Researcher: The target is a bacterial DUF503 domain-containing protein.

Target sequence: MIIGVRTFDLYIPGCRSLKEKRFVVKSLRDKIRSRFNVSVAEVDHHDLWQRVKIAVVVVNTSADYTNGLLDKVLQIVESERRVNIIEIQTELL

Starting nanobody, numbered sequentially along the chain: QVQLQESGGGLVQAGGSLRLSCAASGGTINLLLMGWFRQAPGKEREFVAASSRAGANTYYADSVRGRFTISRDNAKNTVYLEMNSLKPEDTAVYYCAAARRFIKEKVTAEGVSFWGQGTQVTVSS

Structure prediction before any mutation:
């Protein structure tokens, strides 16, 4: 059993309220979940308008498949024009 | 740790083109921001171009926008800089750079984790 975890520390330039941040985060989360069977959660920076950390978690039997899936998620996050990635961390358990 | 090796530098006439390559070893680049800096004699090392980790976004210094193109091939662990319409002021040592963190609004040498050895580009008038 392989548990893949990738965290994305995100900057949201021009975001002016927590309501606006929640809209951006929900949109991104929905895009990810519509394409992949993964769990997505906001895990840090809850009180900041222009920061959010999200975690993407997947369970699989193959490390190569898990990394490939997480790399496709990375492409979705990088294509979201409203966010910039500050830092990524990855763990396979 | 990641080691970076540039190639493709040389002498070219103004208006000409060069393609720089940067091969990475000792680790993969797929989670790294990759970019190019350059340093002319007597000047500070300056930002040229950067590519996001998956290549979805690219960033350029104003002085090269529209003339230079950065690309990456993560499967080949390699980054490229296509340089067109070269000018004498593009003459510099070009360095491949890798970072875990830098924000596109403030791309500075201080944020770079790994540097290449550099390749000389000389543009004659």
């Amino acid at each position: 059993m392989i548990i893949g975890v990738r965290t994305f520390d995100l900057y949201i330039p021009g975001c002016r309220s927590l309501k606006e941040k929640r809209f951006v985060v929900k949109s991104l989360r929905d895009k990810i979940r519509s394409r992949f069977n993964v769990s997505v959660a906001e895990v840090d920076h809850h009180d900041l308008w222009q920061r959010v950390k999200i975690a993407v978690v997947v369970v699989n039997t193959s490390a190569d498949y898990t990394n490939g899936l997480l790399d496709k998620v990375l492409q979705i996050v990088e294509s979201e024009r409203r966010v910039n990635i500050i830092e990524i961390q990855t763990e396979l358990l | 740790q990641v080691q970076l090796q540039e190639s493709g530098g040389g002498l070219v006439q103004a208006g000409g083109s060069l393609r720089l390559s940067c091969a990475a070893s000792g680790g993969t680049i797929n989670l790294l921001l990759m970019g190019w800096f350059r340093q002319a004699p007597g000047k500070e090392r300056e930002f040229v171009a950067a590519s996001s980790r998956a290549g979805a976004n690219t960033y350029y210094a104003d002085s090269v926008r529209g003339r230079f193109t950065i690309s990456r091939d993560n499967a080949k662990n390699t980054v490229y800089l296509e340089m067109n319409s070269l000018k004498p002021e593009d003459t510099a040592v070009y360095y491949c750079a890798a970072a875990r963190r830098f924000i596109k609004e403030k791309v500075t040498a201080e944020g770079v984790s790994f540097w290449g050895q550099g390749t000389q580009v000389t543009v004659s008038s």

Modeller: All structures and changes in binding here are computed from modelled interfaces, not measured.

Researcher: How does the binder mutation A56→I rank against the starting design?

Modeller: Far above it in predicted binding, so this becomes the working design. Like alanine, this CDR2 isoleucine lies against the target's helical E78 and hydrogen-bonds to it through the backbone, while the binder's G55 loses its bond to E78. A larger nonpolar side chain may cover the helix better, but the contacts don't explain so large a gain.

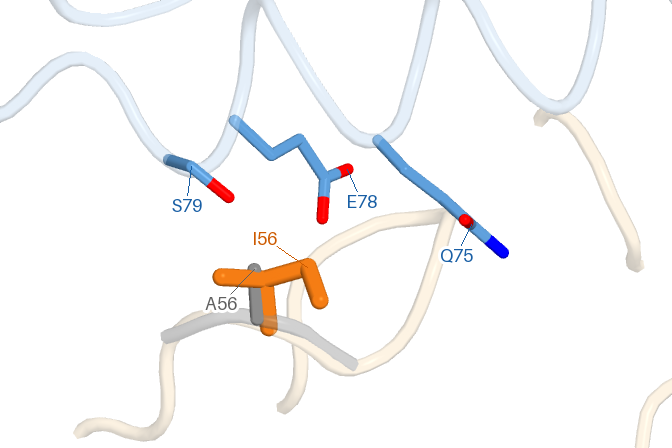
A56→I beside target Q75, E78 and S79, with the old side chain gray, the new orange and target residues blue. Dashes in these pictures mark polar contacts in a single prediction; some don't hold up in repeat predictions, and the text doesn't count them.

Researcher: Does G55→A with F102→P improve affinity?

Modeller: No, predicted affinity drops sharply, with no reliable pose. G55 in CDR2 only grazes the target's E78, while F102 in CDR3 makes a backbone-to-backbone hydrogen bond with the target's strand residue I86. Proline lacks an amide hydrogen and could disrupt that pairing, though either mutation may be responsible.

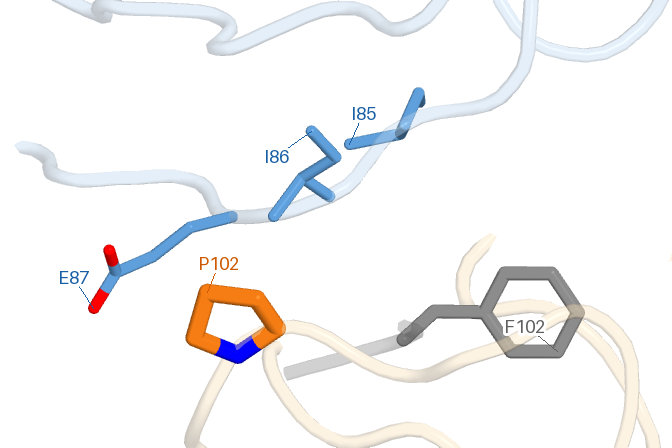
F102→P overlaid on the earlier pose, near target I85, I86 and E87.

Researcher: Where does S52→R stand relative to the working design?

Modeller: Far behind in predicted binding. S52 in CDR2 hydrogen-bonds to the target's E78, and with arginine the binder has no dependable placement. Although its charge complements glutamate, arginine is probably too long to replace a small hydroxyl.

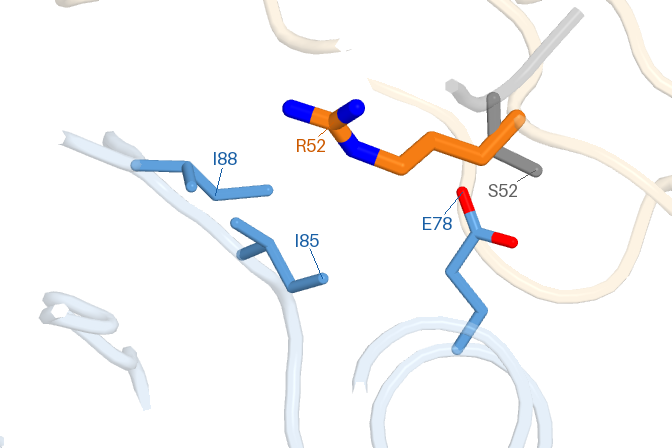
S52→R with target E78, I85 and I88.

Researcher: Is the binder improved by R53→F?

Modeller: It appears not; predicted binding worsens greatly, and the pose is uncertain. R53 in CDR2 bonds through its backbone to the target's E78, hydrogen-bonds to the I86 backbone and rests against I88. Phenylalanine offers nonpolar surface but no side-chain hydrogen bonds, which may matter here.

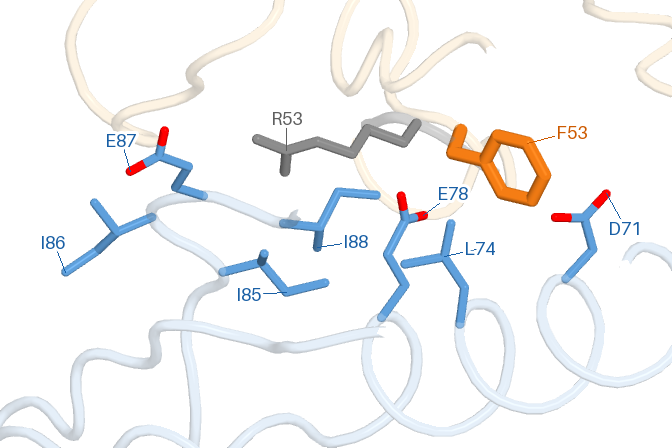
R53→F among target D71, L74, E78 and I85 to I88.

Researcher: Would L31→R with I56→T make the binder bind any differently?

Modeller: Yes, far more weakly by prediction, without a trustworthy pose. L31 in CDR1 skims the target's R6, L74 and T90, so arginine might be repelled by R6. Threonine also trims the binder's nonpolar surface against the target's E78. The effects can't be separated.

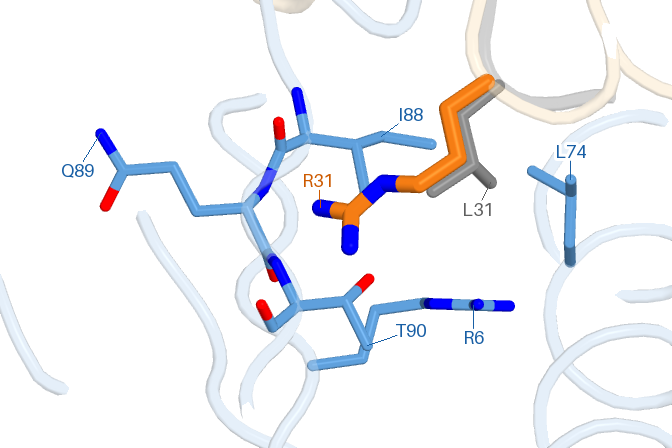
L31→R overlaid on the earlier pose, near target R6, L74, I88, Q89 and T90.

Researcher: Will R53→N with F102→M let the binder engage more strongly?

Modeller: No, much less strongly in the model, which cannot settle on a pose. Asparagine may be too short to reach the target's I86 and I88 as arginine does. Methionine could in principle keep the backbone bond to I86, but it isn't tested alone.

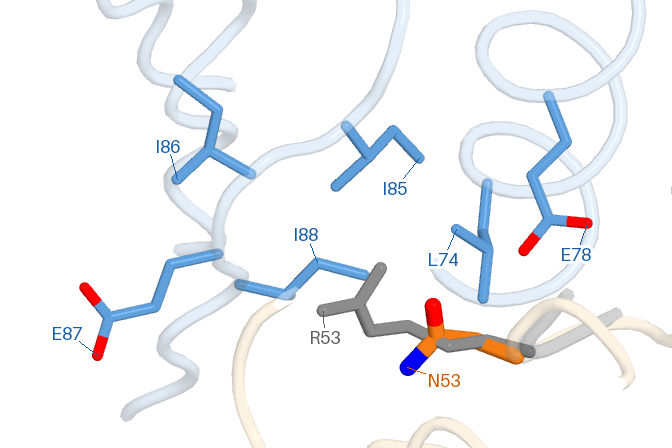
R53→N with target L74, E78 and I85 to I88.

Researcher: How should R53→V with A54→P be ranked?

Modeller: Far below the working design in predicted binding, with no credible placement. A54 in CDR2 nestles against the target's L74 and Q75 and bonds to E78 through its backbone. Proline would remove that amide hydrogen, and valine lacks arginine's reach and polarity; either could be costly.

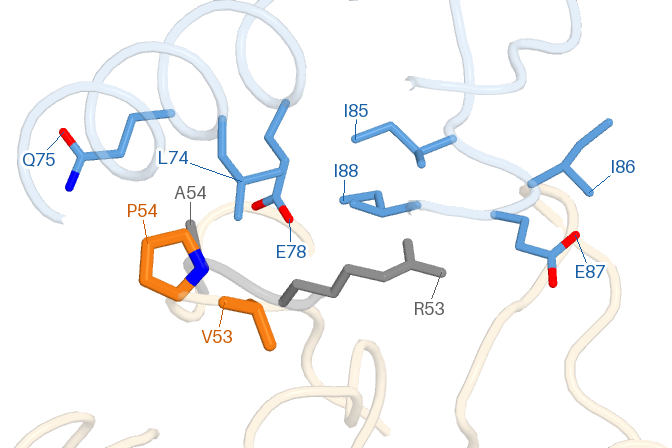
R53→V and A54→P overlaid on the earlier pose, near target L74, Q75, E78 and I85 to I88.

Researcher: Does I56→E improve affinity?

Modeller: No, computed affinity falls steeply, and the pose is unresolved. Isoleucine lies against the target's E78, so glutamate would probably bring like charges together while giving up nonpolar contact.

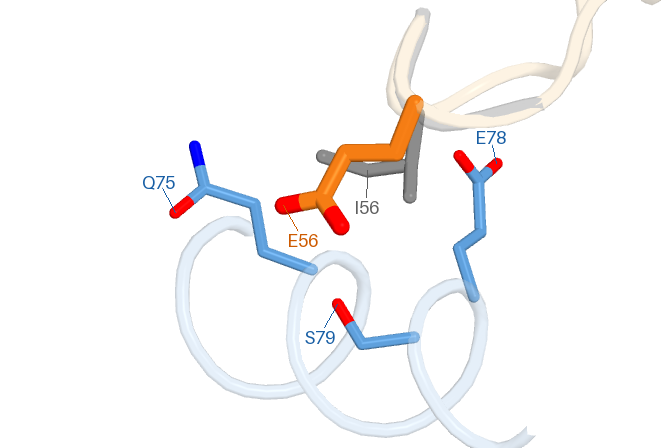
I56→E overlaid on the earlier pose, near target Q75, E78 and S79.

Researcher: Where does R53→K stand?

Modeller: Far behind in predicted binding, with no convincing pose. Lysine keeps the charge, so charge alone seems insufficient. Arginine's flat, hydrogen-bonding guanidinium group may suit the surface around the target's I86 and I88 better than any replacement so far.

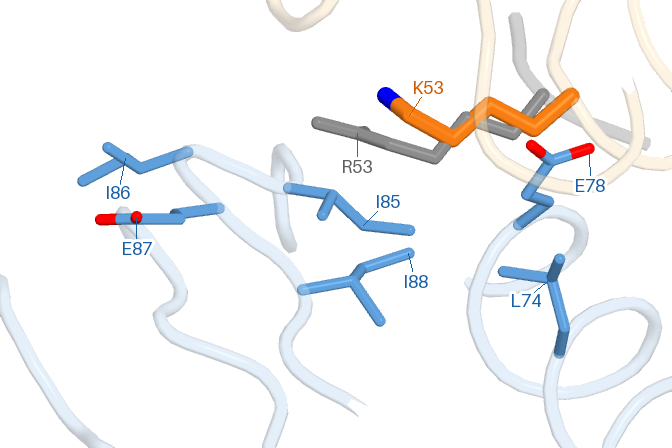
R53→K with target L74, E78 and I85 to I88.

Researcher: Is the binder improved by G55→N with R101→H?

Modeller: Apparently not; predicted binding is much worse, and the placement is doubtful. R101 in CDR3 leans on the target's E87 and forms a salt bridge with it, despite the target's positive R51 nearby. Shorter, mostly neutral histidine would probably lose that bridge, while asparagine might crowd the CDR2 loop.

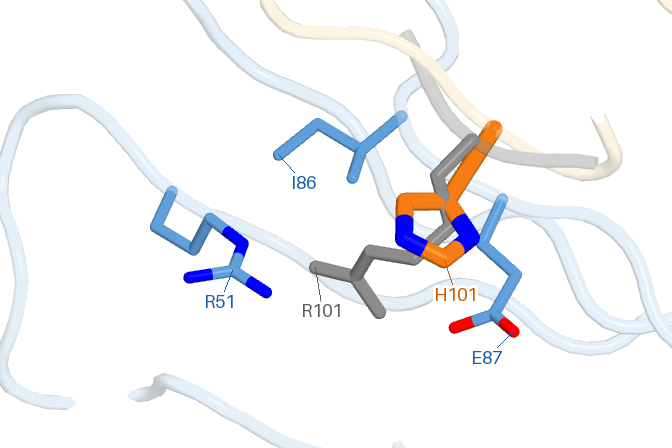
R101→H overlaid on the earlier pose, near target R51, I86 and E87.

Researcher: Would G55→A with R100→S change binding?

Modeller: Yes, it is predicted to be far weaker, with no secure pose. R100 in CDR3 only brushes the target's I86 and E87, and G55 hardly meets E78, so the contacts explain little. The loop may need glycine's flexibility.

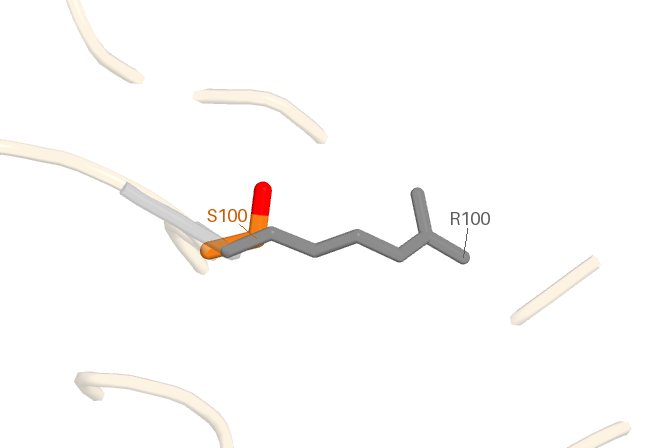
R100→S, with no target residue close enough to be drawn.

Researcher: Will G55→E with R101→K give stronger engagement?

Modeller: No, weaker engagement is predicted. The binder's E55 still just grazes the target's E78, and K101 touches E87 without the salt bridge. The pose shifts: the binder's I29 and N30 reach the target's Q89–T90 stretch, while R53 loses E78, I86 and I88. These losses plausibly outweigh the gains, but neither mutation can be singled out.

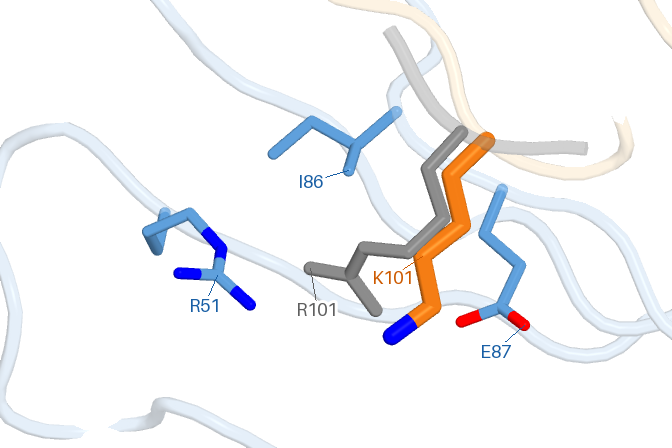
R101→K with target R51, I86 and E87.

Researcher: How does S52→G with G55→A rank?

Modeller: Far lower in predicted binding, and the model cannot place it reliably. Glycine removes the hydroxyl that serine offers the target's E78. That is a plausible cost, though G55→A also appears in other poor variants.

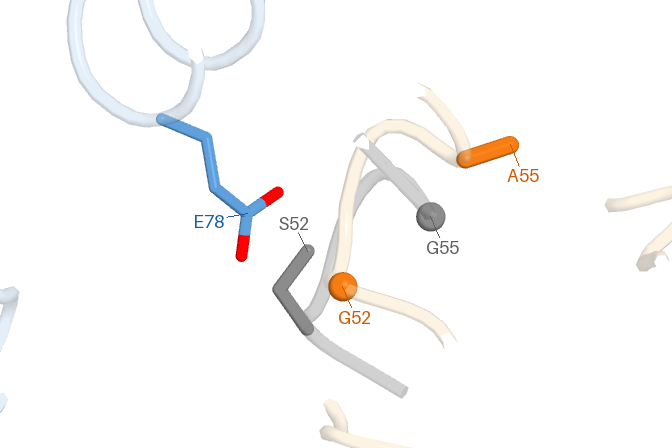
S52→G and G55→A beside target E78.

Researcher: Does S52→F with F102→Y improve affinity?

Modeller: No, expected affinity drops heavily, leaving no clear pose. Phenylalanine cannot replace serine's hydrogen bond to the target's E78 and may crowd it. Tyrosine only adds a hydroxyl to a residue that bonds to the target's I86 through its backbone, so I suspect position 52, without proof.

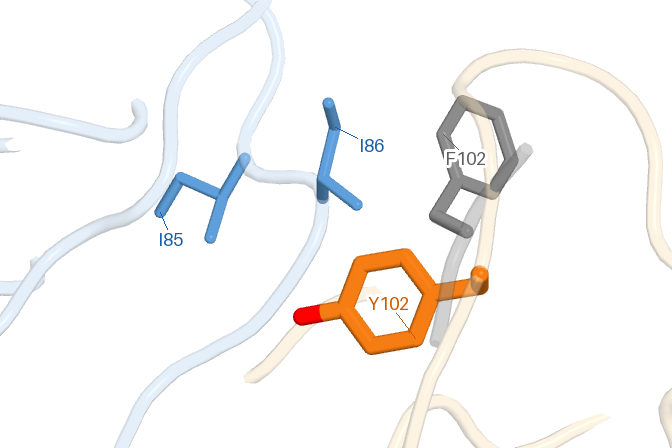
F102→Y overlaid on the earlier pose, near target I85 and I86.

Researcher: Where does R100→Q with E105→L stand?

Modeller: Behind the working design in predicted binding. In CDR3, Q100 gives up arginine's faint contact with the target's I86 and E87, while L105 settles against Y11 and N84, where glutamate only skimmed N84. Added contact doesn't guarantee a gain, and the cause of the decline is unclear.

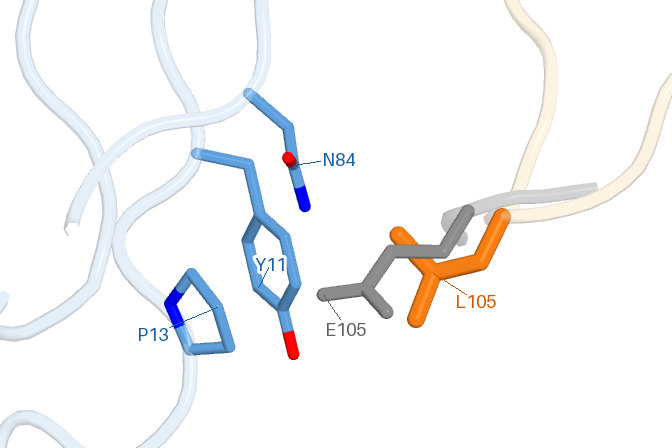
E105→L with target Y11, P13 and N84.

Researcher: Is the binder improved by L31→E with A54→Y?

Modeller: It seems not; modelled binding is far worse, with no dependable pose. Tyrosine may be too bulky for alanine's place against the target's L74 and Q75. Glutamate could pair with the target's R6, but also brings charge near nonpolar L74. Either might contribute.

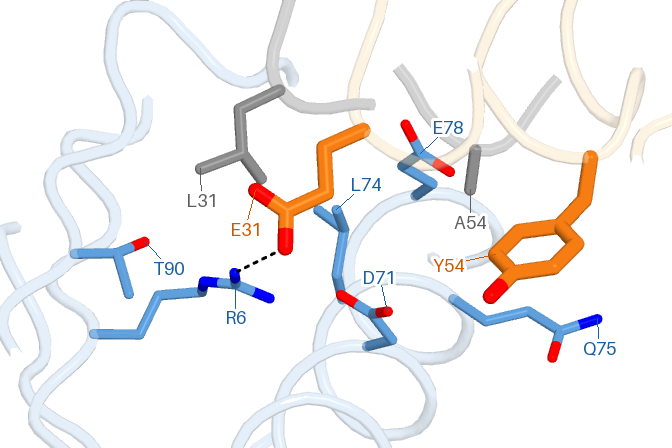
A54→Y and L31→E among target R6, D71, L74, Q75, E78 and T90.

Researcher: Would L32→I with F102→L make any difference?

Modeller: Yes, stronger binding is predicted, and both enter the working design. In CDR1, I32 meets the target's nonpolar I88, where leucine had no lasting contact, and L102 keeps the backbone bond to I86. The pose shifts: the binder's I29 rests on the target's T90, and N30 touches I88 and hydrogen-bonds to Q89, while R53 releases I86 and I88. CDR1's closer fit to the strand may explain the gain, but the credit can't be divided.

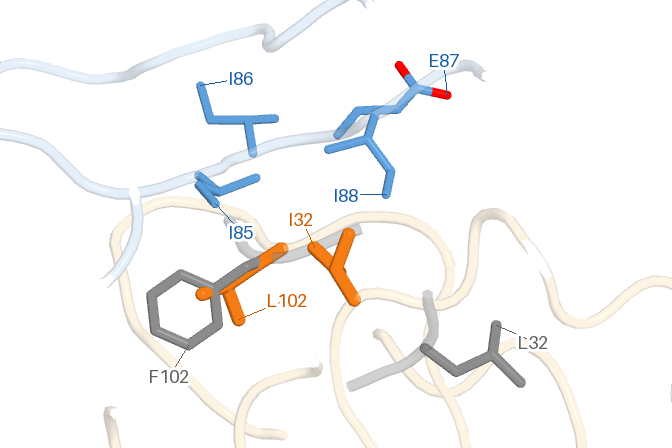
F102→L and L32→I with target I85 to I88.

Researcher: Will N57→K with I103→M let it engage more strongly?

Modeller: Yes, more strongly by prediction, and both are carried forward. In CDR2, position 57 trades a hydrogen bond to the target's E78 backbone for bonds to the V83 backbone and N84. In CDR3, M103 lightly touches the target's I86, where isoleucine made no consistent contact. Lysine's reach is an appealing explanation, but it isn't isolated.

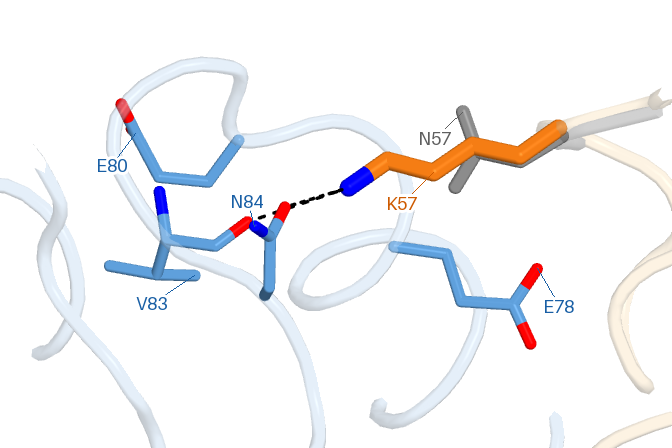
N57→K with target E78, E80, V83 and N84.

Researcher: How should L31→N be ranked?

Modeller: Far below the working design in predicted binding. Leucine only brushes the target's I88, whereas asparagine hydrogen-bonds to D71 and lies against L74. The binder's R53 regains the target's I86 and I88, and K57 bonds to the E78 backbone, but I29 and N30 lose their hold on I88, Q89 and T90. The new bond seems to draw CDR1 away from the strand.

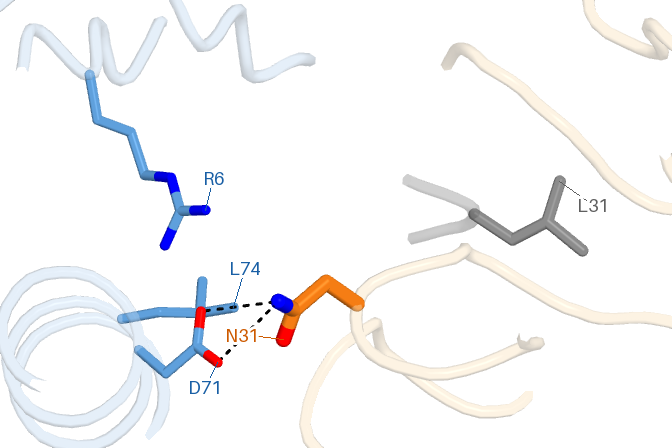
L31→N near target R6, D71 and L74, with the old binder overlaid on the new pose.

Researcher: Which design is best overall?

Modeller: The one carrying L32→I, A56→I, N57→K, F102→L and I103→M. It ranks far above the start in predicted binding, with a confidently modelled interface.

Final sequence: QVQLQESGGGLVQAGGSLRLSCAASGGTINLILMGWFRQAPGKEREFVAASSRAGIKTYYADSVRGRFTISRDNAKNTVYLEMNSLKPEDTAVYYCAAARRLMKEKVTAEGVSFWGQGTQVTVSS

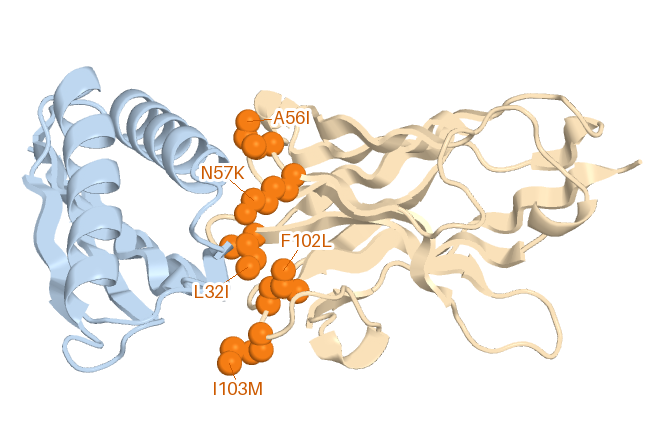
The final complex, with the target pale blue, the binder pale orange and side chains that differ from the start as orange spheres.

Researcher: What does this target want from a binder?

Modeller: The predictions favor a CDR2 loop that cradles the target's E78, using the hydroxyl of S52 and the backbone of R53, A54 and I56. They favor small residues at binder positions 54 and 55, though these change only in paired mutations, and nonpolar bulk at 56 against the target's Q75, E78 and S79. Position 53 prefers arginine, which in the final design forms a salt bridge with the target's D71 and lies against L74. The binder's long, polar K57 reaches the target's V83 and N84.

Along the target's strand, the predictions favor nonpolar I29 and I32 from the binder against T90, I85 and I88, with N30 hydrogen-bonding to Q89 and T90. CDR3 supplies R101 for the salt bridge to the target's E87, and the backbone of L102 for pairing with I86.

In the binder, they argue against bulk at 52, replacing arginine at 53, negative charge at 56 and exchanging L31 for a polar residue. Less certainly, they discourage proline at 54 or 102, where the backbone hydrogen-bonds to the target.